Designing an antibody against a HigA2-like protein

The target is a bacterial HigA2-like helix-turn-helix domain-containing protein: MADDLGLTDVDAYMMELKAKLYTKSSALIKASKYTHEQIAHQMGTSRSRISRIANHGENNVSIELLIKLIATLEGKQAIKFAA

The starting antibody Fv has heavy (HC) and light (LC) chains, each numbered sequentially: VH: EVQLQQSGPELVQPGASVKISCKTSGYTYTDNYLHWVKQSHGKSLEWIGGINLYSGKTSYKQSFKDKATLTVDKSSSTAYMELNSLTSEDSAVYYCATEEFDYWGQGTLVTVSA VL: DILLTQSPAILSVSPGERVSFSCRASQSVSSSLHWFQQRINGSPRLLIEYASQSLSGIPSRFSGSGSGTDFTLTINSVESEDIADYYCQQGLNFPMTFGSGTKLEIK

Computed backbone of the complex, before any changes:
Amino acid sequence: MADDLGLTDVDAYMMELKAKLYTKSSALIKASKYTHEQIAHQMGTSRSRISRIANHGENNVSIELLIKLIATLEGKQAIKFAA
Amino acid sequence: EVQLQQSGPELVQPGASVKISCKTSGYTYTDNYLHWVKQSHGKSLEWIGGINLYSGKTSYKQSFKDKATLTVDKSSSTAYMELNSLTSEDSAVYYCATEEFDYWGQGTLVTVSA
Amino acid sequence: DILLTQSPAILSVSPGERVSFSCRASQSVSSSLHWFQQRINGSPRLLIEYASQSLSGIPSRFSGSGSGTDFTLTINSVESEDIADYYCQQGLNFPMTFGSGTKLEIK
């Protein structure tokens, strides 16, 4: 629970949002026609880190990286903001 | 340990089709992509294409788009390559290999005879 | 398509000699260049990945270097079991491509 970890309500919300982005990123990597080597090159990271993200094994991933992954694999219109 | 077991050798007539299988075992779901490679006698290795074993999405070398069809049976973790309209130029050993090319099948010899 | 040009086509050396295999890419592949050994009647065997990274179980006499377009595989002291064809392969762009190979012969 967020309170057990000393987290505020905003921190808990941010964790939930990051988990949703992570789940989407993992699904896109797993279904991609591109290899993990190719995705890693495009993202400027290691193949092993892409593989860990695909299998929910990467503990230290930024929201920025997750958004870049989604935009790269699905297109830059995949994440939209209300006007 | 990861193992790729391919179907046995094929002797076929020109114009026929052949379907080669590649069964993976000992594999976790961290590597879901499989490559197919052709090697004609005395020649180099030529990439045919690859398939994501999870999604079934494929990528082909352009020269093989009309020759090869890659499929996967997800329930059995078996990938297939079908070669159509066979000619003597299709006589070769065909390999499947894992995404990182660190594990290879034993090869399937296809011989197209008159 | 990224063309990989290997030279020479055949290397003929005495046991214990140091040998080097050359692979040149038609455009940069960064470090996505991998080396394979294929003995007669065998499947290809990955020796070096990402230009210079050794695999578990590969003898230490094998090493790799290079980045971009020019790559080298080196056997520090050739042994009779090293008789094989050697290929480079780029994994950066579809279609994946292999070099034409270099055959290693022992005098």

All structures and outcomes here come from computer predictions of the interface, and none has been measured.

The first design swaps HC Tyr33 to Trp and HC Glu100 to Asp. The tyrosine, in CDR-H1, rests against Lys33 and Thr35 in a target loop, while the glutamate, in CDR-H3, forms a salt bridge with target Arg47. The pair is predicted to be advantageous and becomes the best design so far. HC Trp33 adds contact with target Tyr34 and hydrogen bonds to the backbone of target Ser32 and Tyr34. HC Asp100 keeps the salt bridge, though it sits near the like charge of target Glu37. The broader ring plausibly fits the loop better, but either swap could contribute.

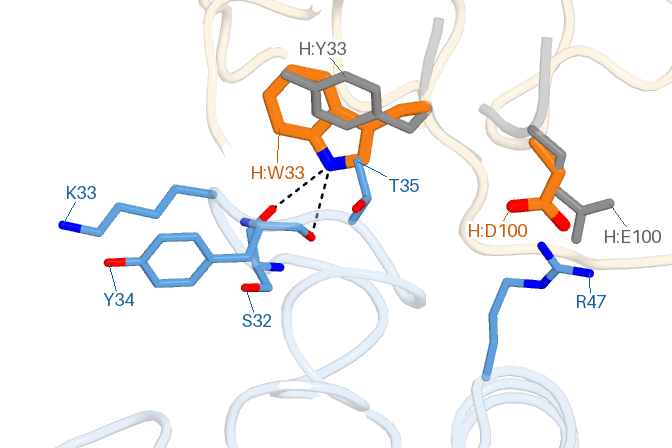
HC Tyr33 to Trp and HC Glu100 to Asp by target Ser32 to Thr35 and Arg47, with old side chains gray, new ones orange and target residues blue. Throughout, dashed lines are the polar contacts of just the one model drawn; the discussion ignores those that don't recur across predictions.

Building on that, the next design changes HC Ser55 to Asn and LC Gly91 to Asn. The CDR-H2 serine lies against target Ala31, and the CDR-L3 glycine only grazes target Thr35, Glu37 and Gln38. It ranks worse and is set aside. HC Asn55 hydrogen bonds to the backbone of target Ala31 and LC Asn91 to target Glu37, while HC Thr30 loses a hydrogen bond to target Asn55. That loss may matter, but the contacts give no clear explanation.

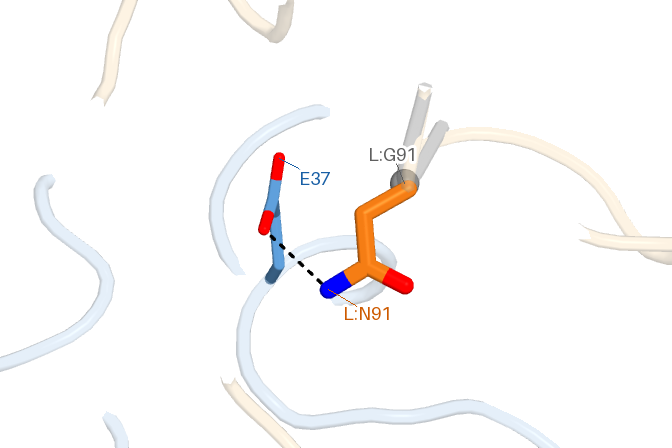
LC Gly91 to Asn beside target Glu37.

HC Asp100 to Ser comes next, with LC Gly91 to Ala. The aspartate pairs with target Arg47, and the glycine sits at the fringe of the interface. The prediction is that this is damaging, so neither swap is kept. The serine hardly reaches target Arg47, LC Tyr50 loses its contact there too, and the alanine adds little. HC Asp31 picks up a salt bridge to the arginine, but that apparently cannot make up for the lost CDR-H3 charge.

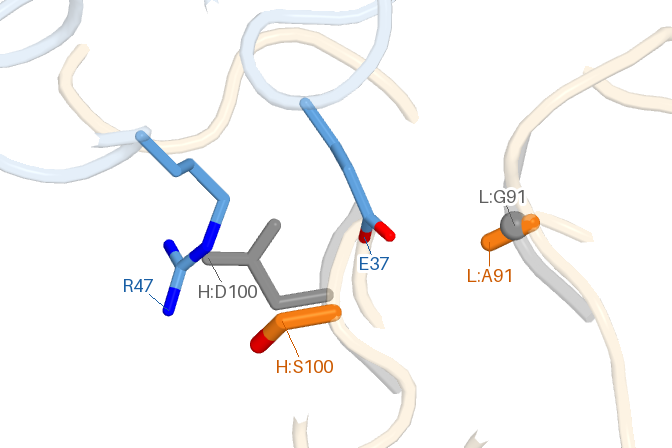
LC Gly91 to Ala and HC Asp100 to Ser near target Glu37 and Arg47.

Two CDR-L3 neighbors now change together, LC Gly91 to Leu and LC Leu92 to Phe. The glycine makes little contact, whereas the leucine leans on target His41 and hydrogen bonds through its backbone to target Gln38. This design ranks far worse, and the model cannot place it reliably on the target. Two larger hydrophobic side chains may crowd the polar face of this helix.

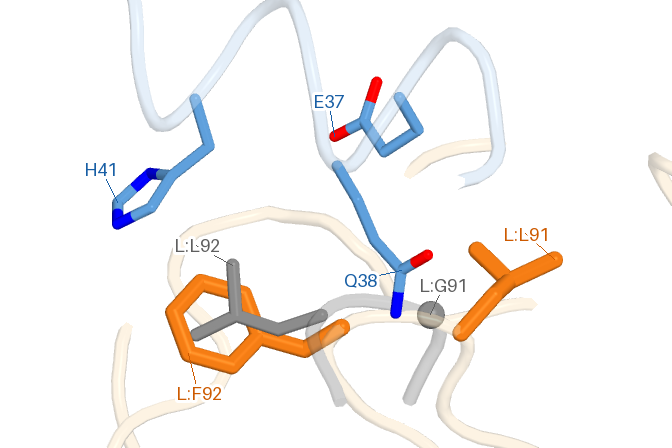
LC Leu92 to Phe and LC Gly91 to Leu by target Glu37, Gln38 and His41.

In CDR-L1, the following design swaps LC Ser30 to Asn and LC Ser32 to Thr. The first serine brushes target His41, and the second hydrogen bonds to target Glu37. Modest as they look, the swaps are predicted to be very damaging, leaving no dependable structure to inspect. Threonine retains a hydroxyl, but its extra methyl could disturb the approach to the glutamate.

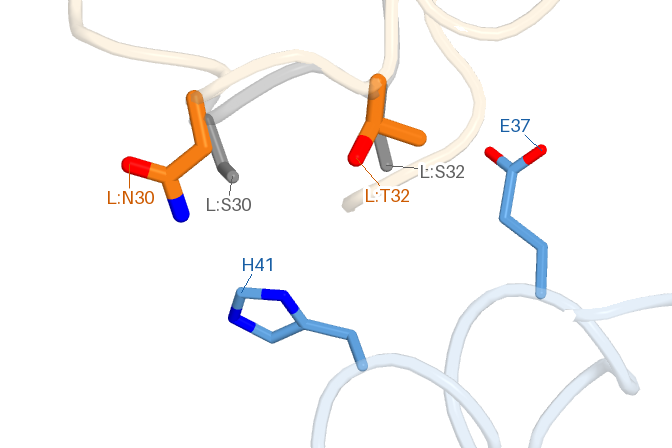
LC Ser32 to Thr and LC Ser30 to Asn near target Glu37 and His41.

Another design combines HC Thr30 to Asp with LC Phe94 to Gln. The CDR-H1 threonine hydrogen bonds to target Asn55 through both backbone and side chain, and the CDR-L3 phenylalanine covers target Thr35 and Gln38. The ranking falls sharply, and the binding arrangement becomes uncertain. Glutamine lacks the flat hydrophobic face of the ring, which is one possible cause, though the two swaps cannot be separated here.

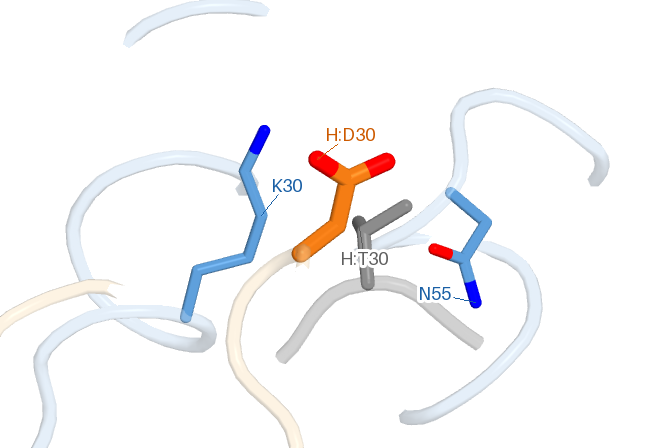
HC Thr30 to Asp, overlaid on the earlier design's pose, with target Lys30 and Asn55.

Next are HC Thr30 to Asn, LC Gly91 to Leu and LC Phe94 to Gln. These replace a hydrogen bond partner of target Asn55, a glycine near target Glu37, and the ring over target Thr35 and Gln38. The trio ranks much worse, with no trustworthy placement. Both LC swaps have already appeared in poorly ranked designs, so little can be concluded about the asparagine.

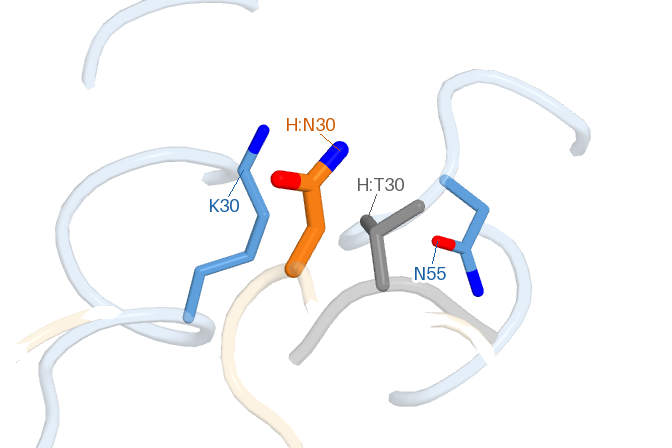
HC Thr30 to Asn, overlaid on the earlier design's pose, with target Lys30 and Asn55.

The next design swaps HC Asp31 to Glu, LC Ser32 to Arg and LC Gly91 to Glu. The aspartate skims target His36 and Asn55, the serine bonds to target Glu37, and the glycine lies close to that same glutamate. Together they are predicted to be highly damaging, and no reliable complex emerges. Arginine could in principle pair with target Glu37, but may be too long for this spot, and LC Glu91 would bring a repelling charge nearby.

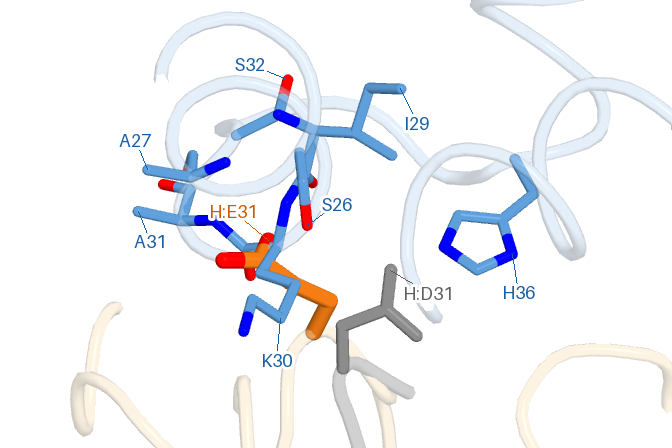
HC Asp31 to Glu, overlaid on the earlier design's pose, near target Lys30, Ala31, Ser32 and His36.

HC Tyr29 to Leu is then paired with LC Phe94 to Arg. The CDR-H1 tyrosine has only slight contact with target Asn55, while the phenylalanine sits against target Thr35 and Gln38. This one ranks far worse, without a credible docking arrangement. A flexible, charged side chain may be a poor substitute for the LC ring, although removing the tyrosine could also alter the shape of CDR-H1.

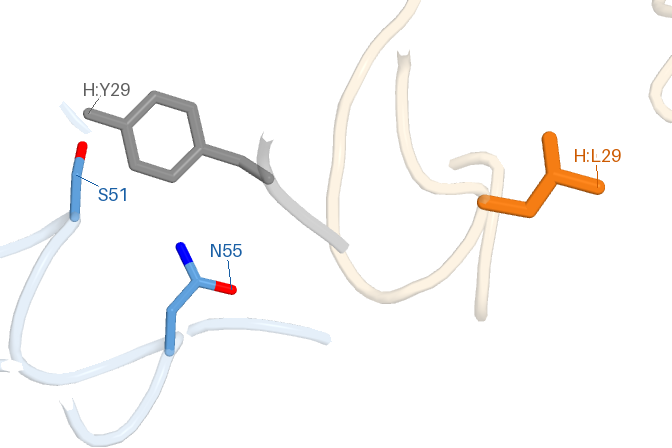
HC Tyr29 to Leu, overlaid on the earlier design's pose, with target Ser51 and Asn55.

Two serines change in the following design, HC Ser55 to Leu and LC Ser30 to Leu. One touches target Ala31, and the other just reaches target His41. The predicted effect is severely damaging, and the model settles on no convincing complex. Both sites appear to lie at the rim of the interface, where leucine may add bulk without finding a pocket.

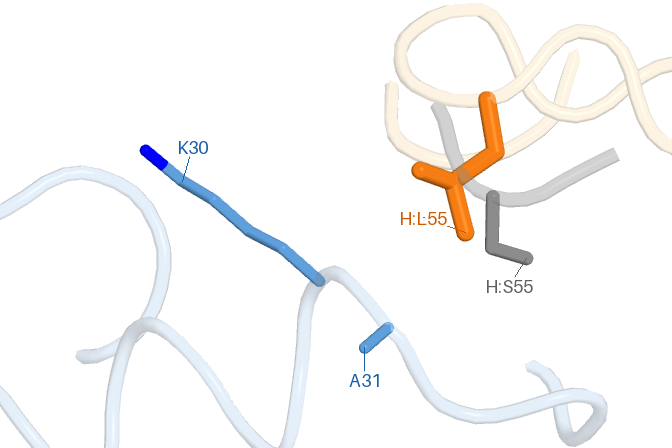
HC Ser55 to Leu beside target Lys30 and Ala31.

Now come HC Thr30 to Asp, LC Gly91 to Asn and LC Met96 to Leu. The threonine hydrogen bonds to target Asn55, and the two CDR-L3 residues lightly touch target Thr35 and Gln38, with the glycine also near target Glu37. This design ranks better, and all three swaps carry forward into the new best design so far. LC Asn91 lies against target Glu37 and hydrogen bonds to it, as suits an amide facing a carboxylate. HC Asp30 only grazes target Lys30, but neighboring HC Asp31 takes over bonding to target Asn55. LC Leu96 makes little contact. The first two swaps each appeared earlier in designs that ranked worse, so their value seems to depend on the accompanying changes.

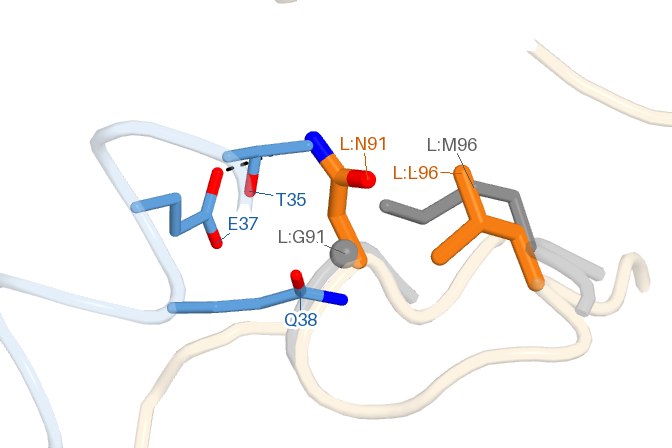
LC Gly91 to Asn and LC Met96 to Leu near target Thr35, Glu37 and Gln38.

On this new base, HC Ser55 to Asn returns alongside LC Asn93 to Val. The serine contacts target Ala31, and the CDR-L3 asparagine brushes target Gln38. The swaps are predicted to be tolerated, with about the same ranking, and the best design so far stands. HC Asn55 again bonds to the backbone of target Ala31, while the valine stays peripheral. An extra hydrogen bond at an exposed edge may be worth little when water can do the same job.

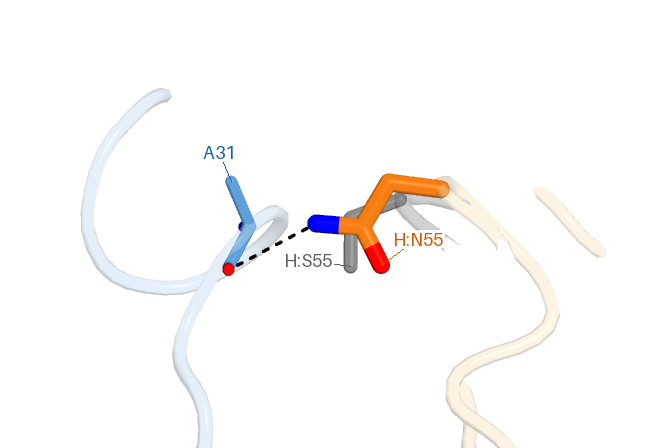
HC Ser55 to Asn beside target Ala31.

The next design makes three heavy chain swaps, HC Trp33 to Ile, HC Lys57 to Val and HC Asp100 to Gly. The tryptophan spans target Lys33 to Thr35, the CDR-H2 lysine touches target Lys33 and bonds to the backbone of target Ala31, and the aspartate pairs with target Arg47. It ranks worse. Isoleucine and valine keep some packing, but the contact with target Tyr34, both backbone hydrogen bonds and the aspartate's salt bridge disappear. New contacts from CDR-H1 apparently do not compensate for those polar interactions.

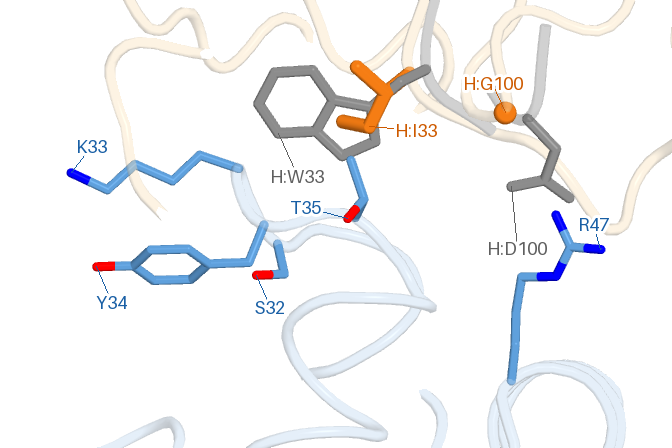
HC Trp33 to Ile and HC Asp100 to Gly by target Ser32 to Thr35 and Arg47.

HC Asp30 to Ile is tried with LC Phe94 to Glu. The aspartate is only just in reach of target Lys30, and the phenylalanine lies over target Thr35 and Gln38. A large drop in ranking follows, and the antibody's position is left unresolved. Trading the ring for a negative charge close to the helix bearing target Glu37 is a plausible cause.

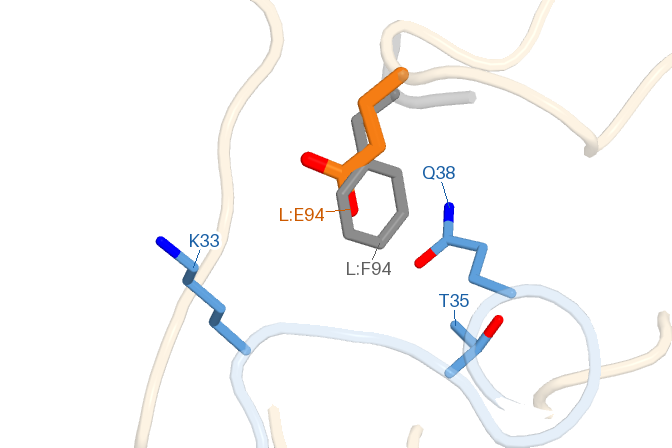
LC Phe94 to Glu, overlaid on the earlier design's pose, with target Lys33, Thr35 and Gln38.

Another design swaps HC Asp30 to Ala and HC Ser55 to Phe, replacing small polar residues near target Lys30 and Ala31, respectively. The pair is predicted to be strongly damaging and yields no reliable structure. As with leucine earlier, a large hydrophobic group at HC position 55 may not fit against the helix end, though losing the aspartate could matter too.

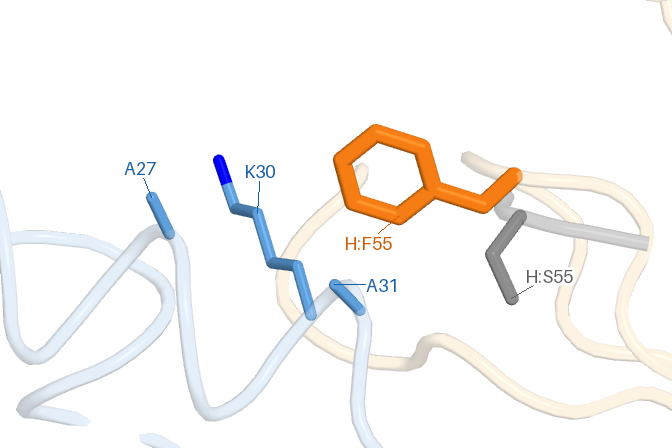
HC Ser55 to Phe near target Ala27, Lys30 and Ala31.

The following design has HC Asp30 to Gly, HC Glu99 to Asp and LC Ser32 to Ile. The aspartate grazes target Lys30 and the serine bonds to target Glu37. The CDR-H3 glutamate touches target Thr35 and His36, hydrogen bonding to the histidine's backbone. It ranks far worse, with no dependable placement. A carboxylate suits the exposed backbone NH groups at the start of a helix, and the shorter aspartate may fail to reach them. Isoleucine also cannot supply the serine's hydrogen bond.

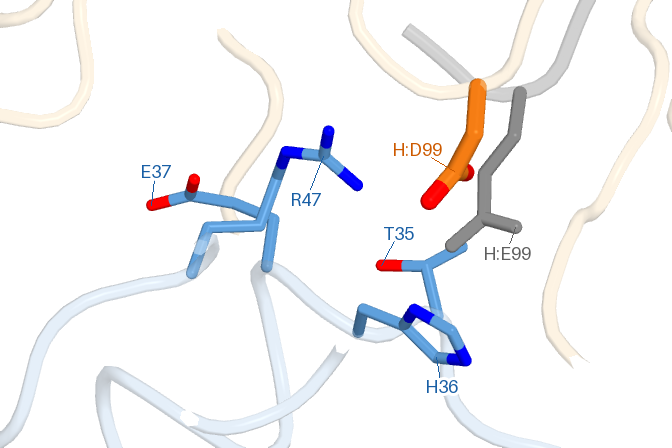
HC Glu99 to Asp by target Thr35, His36, Glu37 and Arg47.

Next, HC Trp33 to Leu joins LC Glu49 to Gln and LC Leu92 to Gln. The tryptophan covers the target loop, the framework glutamate forms a salt bridge with target Arg47, and the leucine rests on target His41. The combination is predicted to be very damaging. HC Leu33 still touches the loop but cannot bond to the backbone of target Tyr34, and LC Gln49 loses steady contact with the target. HC Lys57 also lets go of target Ala31 and Lys33. These losses probably outweigh the gains, which include a hydrogen bond from LC Gln92 to target His41.

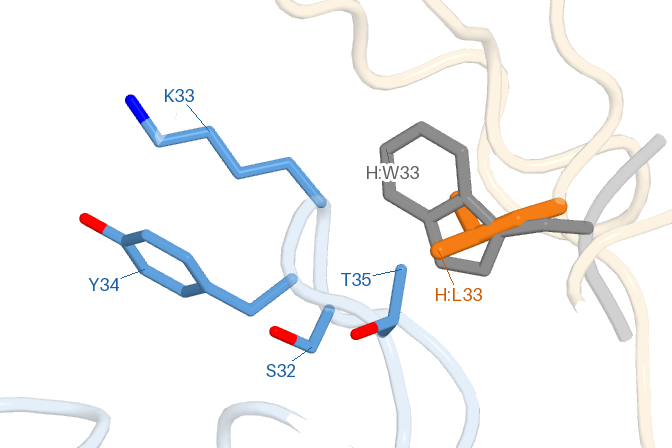
HC Trp33 to Leu against target Ser32, Lys33, Tyr34 and Thr35.

A further design swaps HC Ser55 to Gly, LC Leu92 to Asp and LC Phe94 to Met. The old residues touch target Ala31, target Gln38 and His41, and target Thr35 and Gln38, respectively. The result ranks much worse, and the model finds no convincing complex. Methionine is hydrophobic but lacks a rigid ring, and aspartate gives up the leucine's greasy surface, so CDR-L3 may lose its fit against the helix.

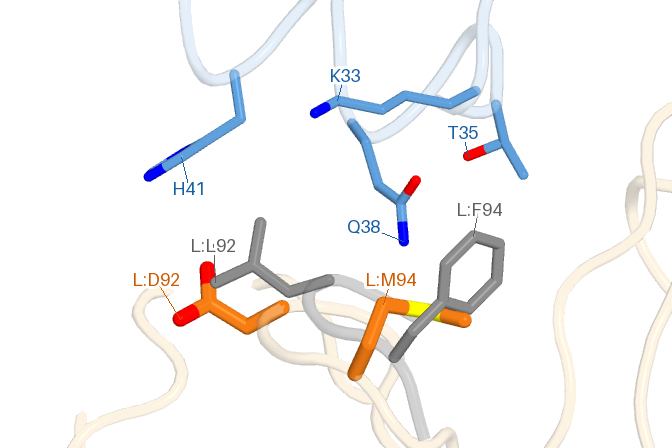
LC Phe94 to Met and LC Leu92 to Asp, overlaid on the earlier design's pose, with target Lys33, Thr35, Gln38 and His41.

The best design overall carries HC Thr30 to Asp, HC Tyr33 to Trp, HC Glu100 to Asp, LC Gly91 to Asn and LC Met96 to Leu. It ranks far better than the start, although its predicted interface is only moderately confident.

Its sequence is: VH: EVQLQQSGPELVQPGASVKISCKTSGYTYDDNWLHWVKQSHGKSLEWIGGINLYSGKTSYKQSFKDKATLTVDKSSSTAYMELNSLTSEDSAVYYCATEDFDYWGQGTLVTVSA VL: DILLTQSPAILSVSPGERVSFSCRASQSVSSSLHWFQQRINGSPRLLIEYASQSLSGIPSRFSGSGSGTDFTLTINSVESEDIADYYCQQNLNFPLTFGSGTKLEIK

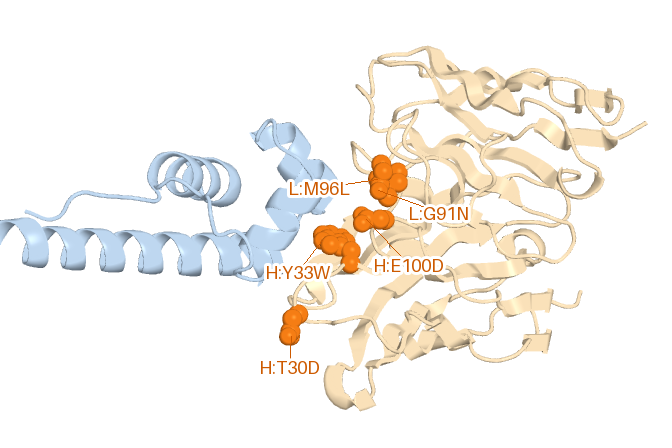
The whole final complex, with the target pale blue, the binder pale orange and side chains that differ from the start as orange spheres.

The predictions favor a binder that grips the target's Ser32 to Thr35 loop and the helices on either side. That means tryptophan at HC position 33, which offers both a broad surface and a hydrogen bond donor, with HC Asn52 and Lys57 bonding to nearby target backbone and HC Tyr54 covering target Lys30 and Ala31. HC Glu99 meets the backbone of target His36, and HC Asp31 bonds to target His36 and Asn55. Target Arg47 is best served by acidic partners, here HC Asp100 and LC Glu49. Target Glu37 suits compact hydrogen bond donors such as LC Ser32, His34 and Asn91, with LC Tyr50 packed alongside. LC Leu92 and Phe94 supply hydrophobic cover for target His41, Gln38 and Thr35.

The predictions argue against removing the acids around target Arg47, putting aliphatic residues at HC position 33, or placing bulky side chains at HC position 55 and LC position 91. Every design that replaced LC Ser32 or Phe94 also ranked far worse. Because swaps always came in groups, these preferences are inferences from recurring patterns rather than isolated effects.